# Changing a nanobody interface with catechol 2,3-dioxygenase

Target, catechol 2,3-dioxygenase from Alphaproteobacteria (possibly a single domain): MASIRYVATDIDKSVEFYRDKLGFSVDMHNPGKFAALVRDDLTLYLSAPGAGSGGTAGGTPEPGGWNRFMIVTEDVDGLIARLGSGGAKFRGEISEAGAGRARLLEDPSGNLIELFEFKKKKGQ

Starting binder, a nanobody (VHH) of 121 residues: QVQLQESGGGLEQPGGSLRLSCATSGVPVSLLITGWYRQAPGKQRELVATFFMSGVTYYADFVEGRFTISRDNAKNTVYLQMNGLRPEDTAVYYCHARLIDPDTGDPYDYWGQGTQVTVSS

Backbone model:
């Protein structure tokens, strides 16, 4: 099973965001330092800048790049509307591709989540 | 530091049941992400089920409601109840545990030696 690690500038605020806005379960939460979150088969680790292997690699770990994980939804427009009503920030507009429609959601640290809806097949 | 010992494997008929046990030592099992993996001959090891620290569970699609993972904190043991066994369930089943450093988020993985489950065809 693979896990994803995001750098979070405010661990506790990010825990609230993923739990309350995206339905993650909190598996471990060490305030200010680290959290492990679970949604279905996805494990997301939230690490403070400089913690763990990121700190020992000799760089300056920062969030806010273009890497993202994807959450598939059956109604991306409805999800965007609900998140937007709750004050969520997005990077760019909804994007249309051959496979479906997507929009990039920002977490409190500026990390990305891709909200994706596949094109519906006939008979679904 | 963490040690895992599986038991309960064996030979069973299609439709039969087995309960696998994973005795855990070194750390309270409630502080571990635990699970079961299986490996059939010539195939890669694949996840069967996970029991997260919080009590959330996850099952691979092929389980189709036939298996149940559980945790007994008092006995420091994780179980896999396997019902409705099929020939394709024949594999070595491995207990897995992950300990996460609460400060750094560094993971430490531990594996048992495996227990054979054979379902006759």
């Amino acid at each position: 099973m693979a896990s994803i690690r995001y750098v979070a500038t405010d661990i506790d605020k990010s825990v609230e965001f993923y739990r309350d806005k995206l339905g993650f379960s909190v598996d471990m939460h060490n305030p200010g330092k680290f959290a492990a979150l679970v949604r279905d088969d996805l494990t997301l680790y939230l690490s403070a800048p400089g913690a763990g292997s990121g700190g020992t690699a000799g760089g300056t770990p920062e969030p806010g790049g273009w890497n993202r994980f994807m959450i598939v939804t059956e109604d991306v427009d409805g999800l965007i509307a609900r998140l937007g009503s709750g004050g969520a920030k997005f990077r760019g507009e909804i994007s249309e591709a051959g496979a479906g429609r997507a929009r990039l959601l920002e977490d409190p640290s500026g990390n990305l989540i891709e909200l994706f809806e596949f094109k519906k097949k006939k008979g679904q | 530091q963490v040690q895992l010992q599986e038991s309960g494997g064996g030979l069973e008929q299609p439709g039969g049941s087995l309960r696998l046990s994973c005795a855990t030592s070194g750390v309270p099992v409630s502080l571990l992400i635990t699970g079961w993996y299986r490996q059939a001959p010539g195939k890669q090891r694949e996840l069967v089920a996970t029991f997260f620290m919080s009590g959330v569970t996850y099952y691979a699609d092929f389980v189709e409601g036939r298996f149940t993972i559980s945790r007994d904190n008092a006995k420091n043991t994780v179980y896999l109840q396997m019902n409705g066994l099929r020939p394709e369930d024949t594999a070595v089943y491995y207990c897995h545990a992950r300990l996460i450093d609460p400060d750094t988020g560094d993971p430490y993985d531990y594996w048992g030696q495996g227990t054979q489950v054979t379902v006759s065809s």

The site lies mostly on the target's β-strands. The binder's CDR2 meets target D27, M28 and V38 and the loop residues D40 and D41. Its CDR3 covers target M28, F34 and Y45 and makes polar contacts with S3, R5, N30, K33 and Y45. Both chains are numbered sequentially, without an antibody numbering scheme.

All structures and rankings here come from computation, not from measurements of binding. Each mutant is compared with the parent sequence, the best design up to that point. Changes always refer to binder residues.

## 1. Y58F and R98Y

With Y58F in CDR2 and R98Y in CDR3, predicted affinity decreases sharply. In the parent, Y58 lies against target D40 and D41, and R98 hydrogen-bonds to target S3 and Y45. The mutant has no reliably modelled complex. Losing arginine's long, flexible hydrogen-bond donor may matter, but its effect cannot be separated from losing the hydroxyl of Y58.

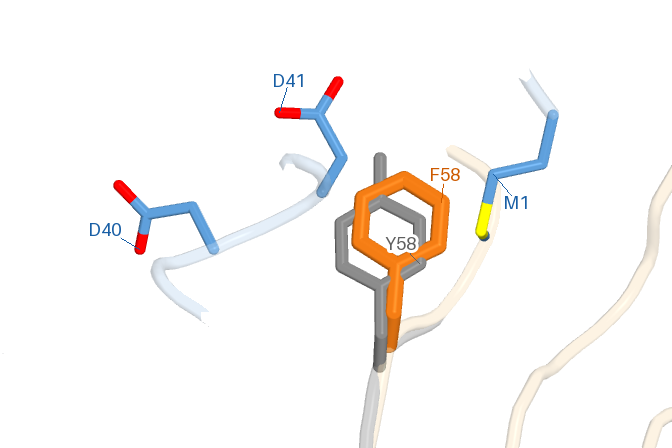
Y58F beside target M1, D40 and D41, with the old side chain in gray, the new one in orange and target residues in blue. Each close-up shows one of several predicted models, with close polar atoms joined by dashes; the description keeps to bonds found in a majority of the models.

## 2. D103Y and D106T

Combining D103Y and D106T in CDR3 gives a mutant that ranks far worse, with an uncertain binding position. Binder D103 normally hydrogen-bonds to target N30 and forms a salt bridge with target K33, whereas D106 only grazes target R5, G52 and S53. Tyrosine cannot form a salt bridge, making D103Y the likelier cause, although both changes remove a negative charge.

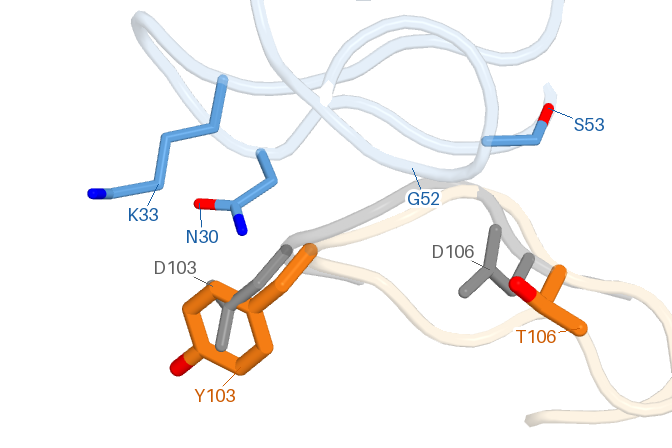
D103Y and D106T with target N30, K33, G52 and S53.

## 3. R98M and I100W

The CDR3 mutant carrying R98M and I100W is expected to be a much weaker binder, and its placement is unresolved. Methionine cannot replace the hydrogen bonds from R98 to target S3 and Y45. Tryptophan, meanwhile, may be too large for the hydrophobic patch of target M28, F34 and Y45 where I100 sits. Either change could be responsible.

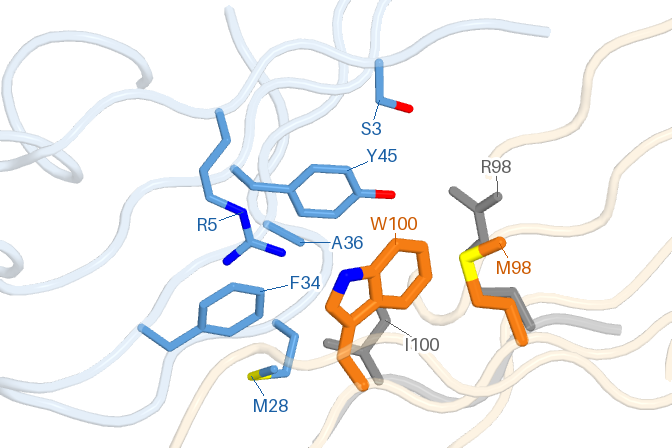
I100W and R98M with target S3, R5, M28, F34, A36 and Y45.

## 4. M53I and Y58I

When M53I and Y58I are made in CDR2, predicted affinity increases. Binder I53 keeps the backbone hydrogen bond and packing with target D27 but gives up methionine's contact with target M28. I58 only brushes target M1 and D40, where tyrosine rested against D40 and D41. These reduced contacts do not explain the gain, and neither change can be credited alone. The mutant becomes the parent sequence.

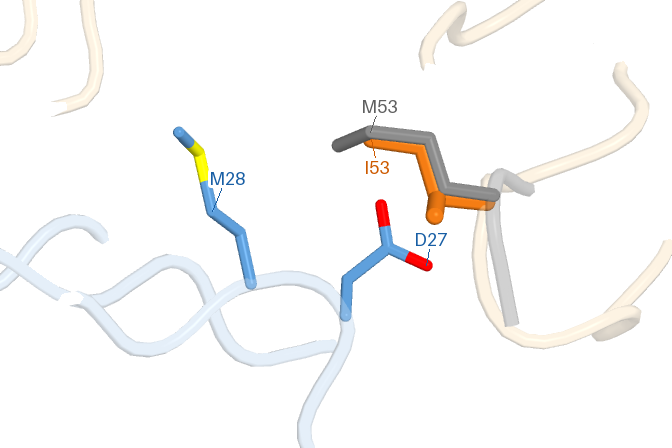
M53I beside target D27 and M28.

## 5. F52W and T104I

Predicted affinity is far lower with F52W in CDR2 and T104I in CDR3. The parent's F52 fits against target M1, D27 and V38, while T104 lightly touches target R5, F34, S47, A51 and G52. No dependable model of the new complex emerges. The larger indole may crowd the site, or replacing the threonine hydroxyl may disturb CDR3.

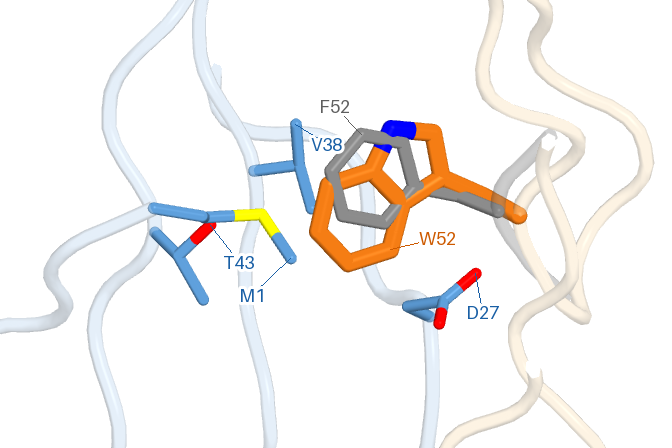
F52W among target M1, D27, V38 and T43.

## 6. I53Y and D101G

Pairing I53Y in CDR2 with D101G in CDR3 makes the design rank much worse, without a well-defined binding mode. Binder I53 lies against target D27 and hydrogen-bonds to it through the backbone, an arrangement a bulky ring could upset. D101 has only marginal contact with target M28 and F34, but glycine could loosen CDR3 and so affect its neighbours.

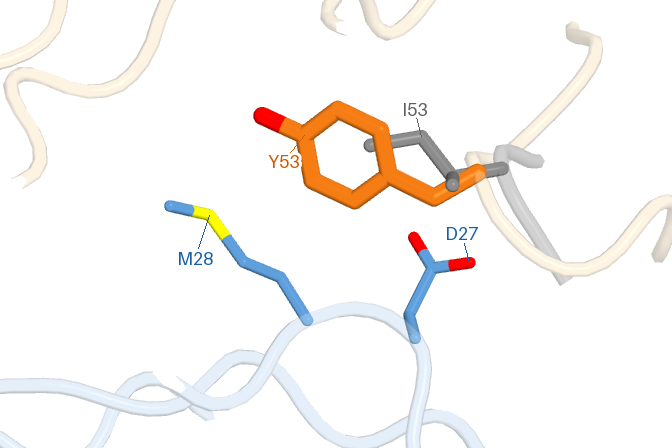
I53Y beside target D27 and M28.

## 7. F52G and D103Q

F52G together with D103Q lowers predicted affinity steeply and leaves the complex uncertain. Glycine removes the ring that meets target M1, D27 and V38. Glutamine could still hydrogen-bond to target N30, but it lacks the charge to pair with target K33. Both changes at binder position 103 thus accompany large losses, though neither is tested alone.

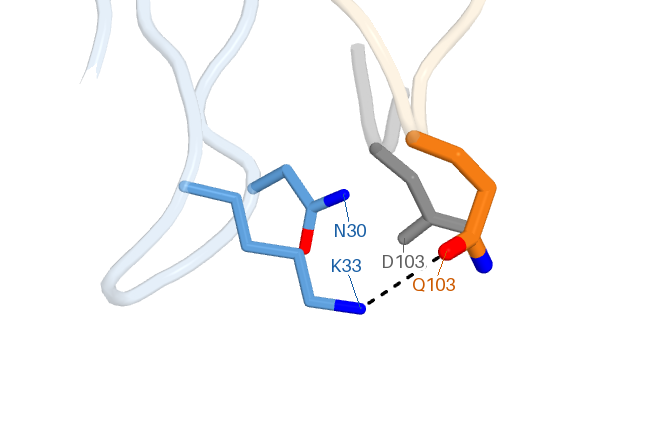
D103Q beside target N30 and K33.

## 8. I33R

With the single CDR1 change I33R, predicted affinity decreases. Binder I33 just reaches target D27. Arginine forms no salt bridge with that aspartate and instead skims target M1, T43 and Y45. Binder P102 also loses its packing against target M28, suggesting that the long, charged side chain unsettles the neighbouring CDR3.

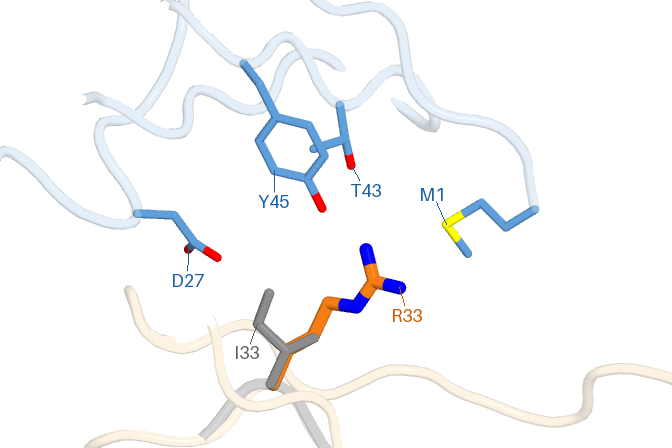
I33R with target M1, D27, T43 and Y45.

## 9. I33V

The I33V mutant is expected to be a stronger binder. Valine keeps the same faint contact with target D27, so the contacts do not account for the improvement. Considered alongside arginine, it suggests that a compact, nonpolar side chain suits this position. I33V joins M53I and Y58I in the parent sequence.

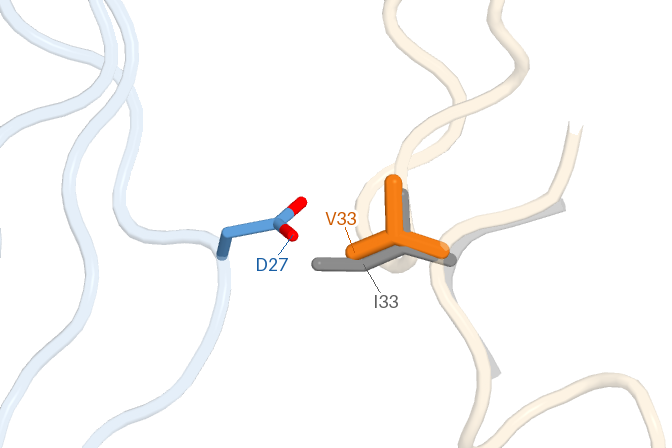
I33V near target D27.

## 10. S54F

After S54F in CDR2, predicted affinity is much lower. Binder S54 engages target D27 through a backbone hydrogen bond, a side-chain hydrogen bond and close packing. With phenylalanine, only the backbone bond survives. A rigid, nonpolar ring appears to be a poor neighbour for this acidic residue.

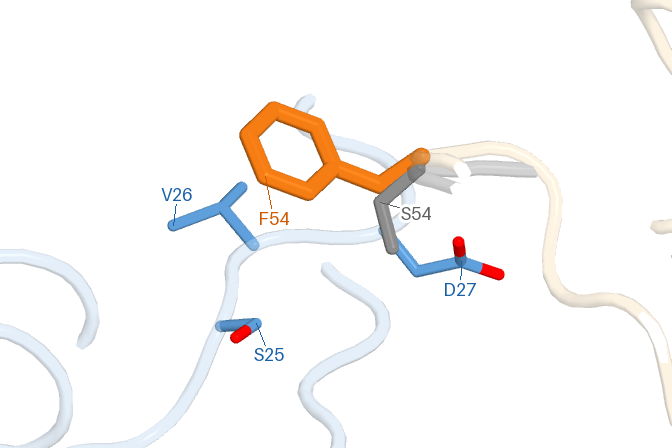
S54F beside target S25, V26 and D27.

## 11. T50W and S54K

T50W and S54K, both in CDR2, leave predicted affinity about the same. Binder W50 rests against target M1, which threonine hardly reached. K54 loses the side-chain hydrogen bond to target D27 but, unlike phenylalanine, retains packing as well as the backbone bond. Lysine may be tolerated because it is flexible and positively charged, or the new tryptophan contact may offset a loss. Neither change is kept.

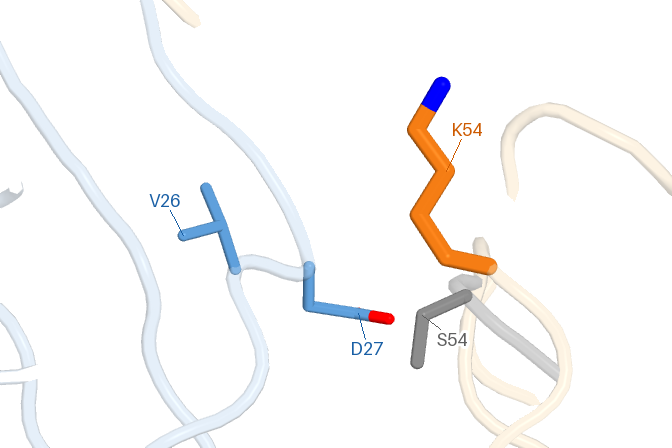
S54K beside target V26 and D27.

## 12. V56T

The CDR2 mutant V56T ranks about level with the parent sequence. Binder V56 has glancing contacts with target S25 and V38, and the similarly shaped threonine keeps only the one with S25. This position seems peripheral enough that a hydroxyl makes little difference. The parent retains valine.

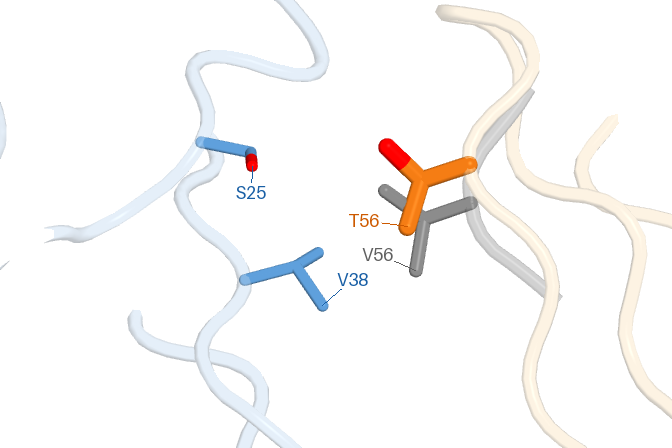
V56T near target S25 and V38.

## 13. F52L

F52L alone causes a large decrease in predicted affinity. Leucine still meets target V38 but loses phenylalanine's contact with target D27. Elsewhere, binder I53 stops packing against D27, and binder R98 loses its hydrogen bond to target Y45. Binder D106 gains contact with target G52 and a hydrogen bond to the backbone of target S53, which evidently do not compensate.

The phenyl ring therefore seems to help seat both loops. This fits the earlier losses with tryptophan and glycine, although each of those came with a second change.

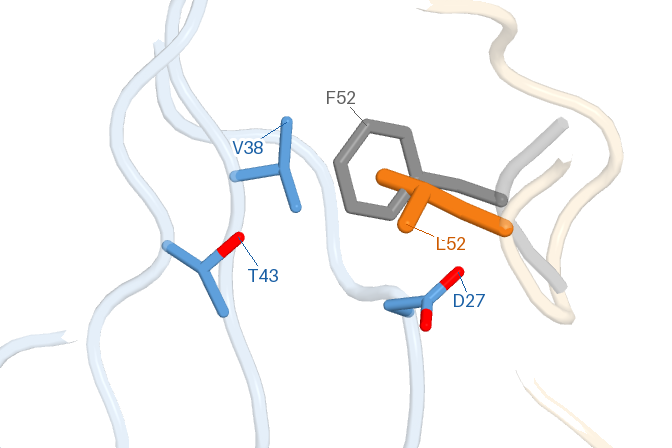
F52L with target D27, V38 and T43.

## 14. I53Y and I100F

A mutant with I53Y and I100F ranks far worse and cannot be placed reliably on the target. Binder I53 normally sits against target D27, and I100 against target M28, F34 and Y45. Each is replaced by a wider aromatic side chain that may not fit. Since I53Y also appears in mutant 6, this loss cannot be assigned to I100F.

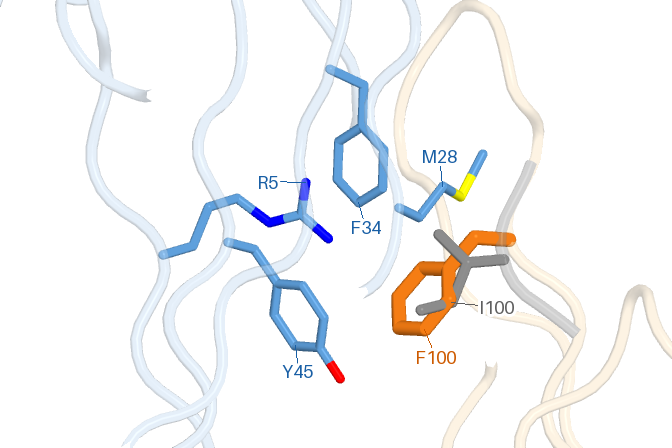
I100F with target R5, M28, F34 and Y45.

## 15. S54T and I100L

With S54T and I100L, predicted affinity is higher. Binder T54 preserves the hydroxyl, the packing and both kinds of hydrogen bond to target D27. L100 covers target M28, F34 and Y45 as isoleucine did, and binder T104 gains a backbone hydrogen bond to target R5. A small adjustment in shape may let CDR3 settle more closely, though the two contributions cannot be separated. Both changes enter the parent sequence.

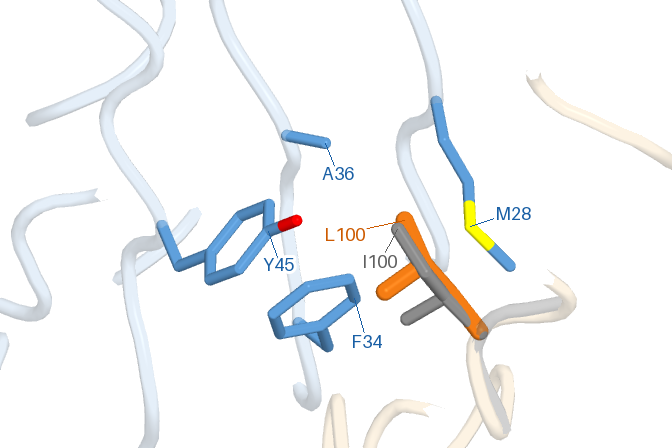
I100L with target M28, F34, A36 and Y45.

## 16. I53R and L100F

Introducing I53R and L100F yields a design expected to be a far weaker binder, with no trustworthy bound arrangement. Arginine might seem a natural partner for target D27, but its length could disrupt the packing and backbone bond made by I53. Phenylalanine may crowd target M28, F34 and Y45, where leucine fits. Every mutant with an aromatic at binder position 100 fares poorly, but each has another change too. The parent sequence stands.

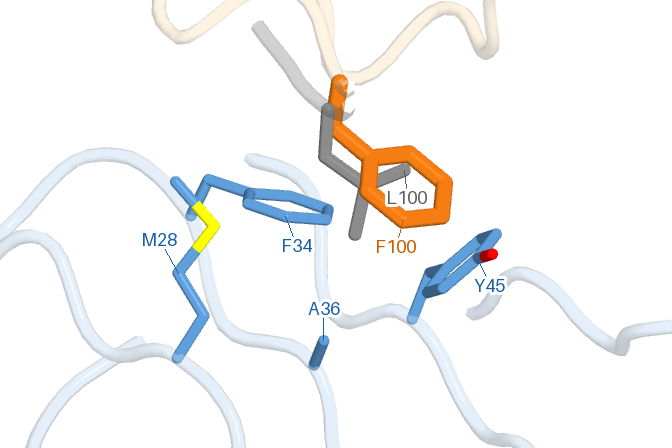
L100F, laid onto the earlier design's pose, with target M28, F34, A36 and Y45.

## The resulting design

The best design overall is mutant 15: QVQLQESGGGLEQPGGSLRLSCATSGVPVSLLVTGWYRQAPGKQRELVATFFITGVTIYADFVEGRFTISRDNAKNTVYLQMNGLRPEDTAVYYCHARLLDPDTGDPYDYWGQGTQVTVSS

It carries I33V, M53I, S54T, Y58I and I100L and ranks far better than the starting nanobody. Its interface is predicted with moderate confidence.

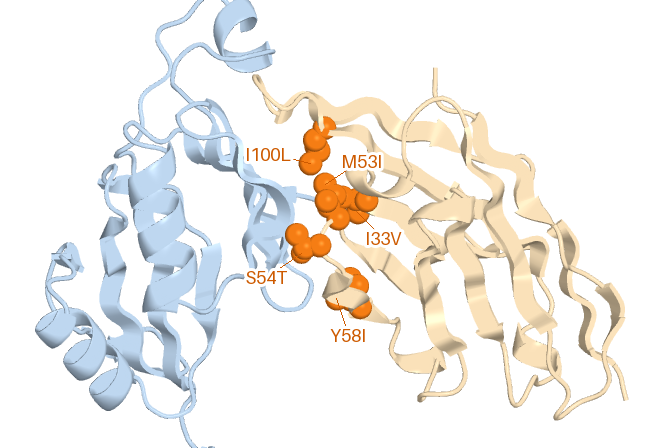
The final complex, with the target in pale blue, the binder in pale orange and side chains that differ from the start as orange spheres.

## What this target wants from a binder

The predictions favor close contact around target D27, made by CDR2. Binder F52 spans target D27 and V38, and even leucine is a poor substitute. Binder I53 and T54 both hydrogen-bond to D27 through their backbones. A small hydroxyl side chain suits position 54, where lysine is tolerated alongside T50W and phenylalanine is strongly disfavored.

In CDR3, the predictions favor an aliphatic residue at position 100 against target M28, F34 and Y45, surrounded by polar contacts. Binder R98 hydrogen-bonds to target Y45, and D103 pairs with target K33 and N30. The backbone of binder P102 bonds to target N30, and those of T104 and G105 to target R5. At the margins, valine is preferred at binder position 33, isoleucine at 58 rests against target D41, and position 56 accepts valine or threonine.

The clearest changes to avoid are I33R, F52L and S54F, each tested alone. Paired changes also argue, less directly, against aromatics at position 100, tyrosine or arginine at 53, and removing the charge at 98 or 103. Overall, the predictions favor modest changes in shape that preserve the binder's F52 ring and its polar contacts.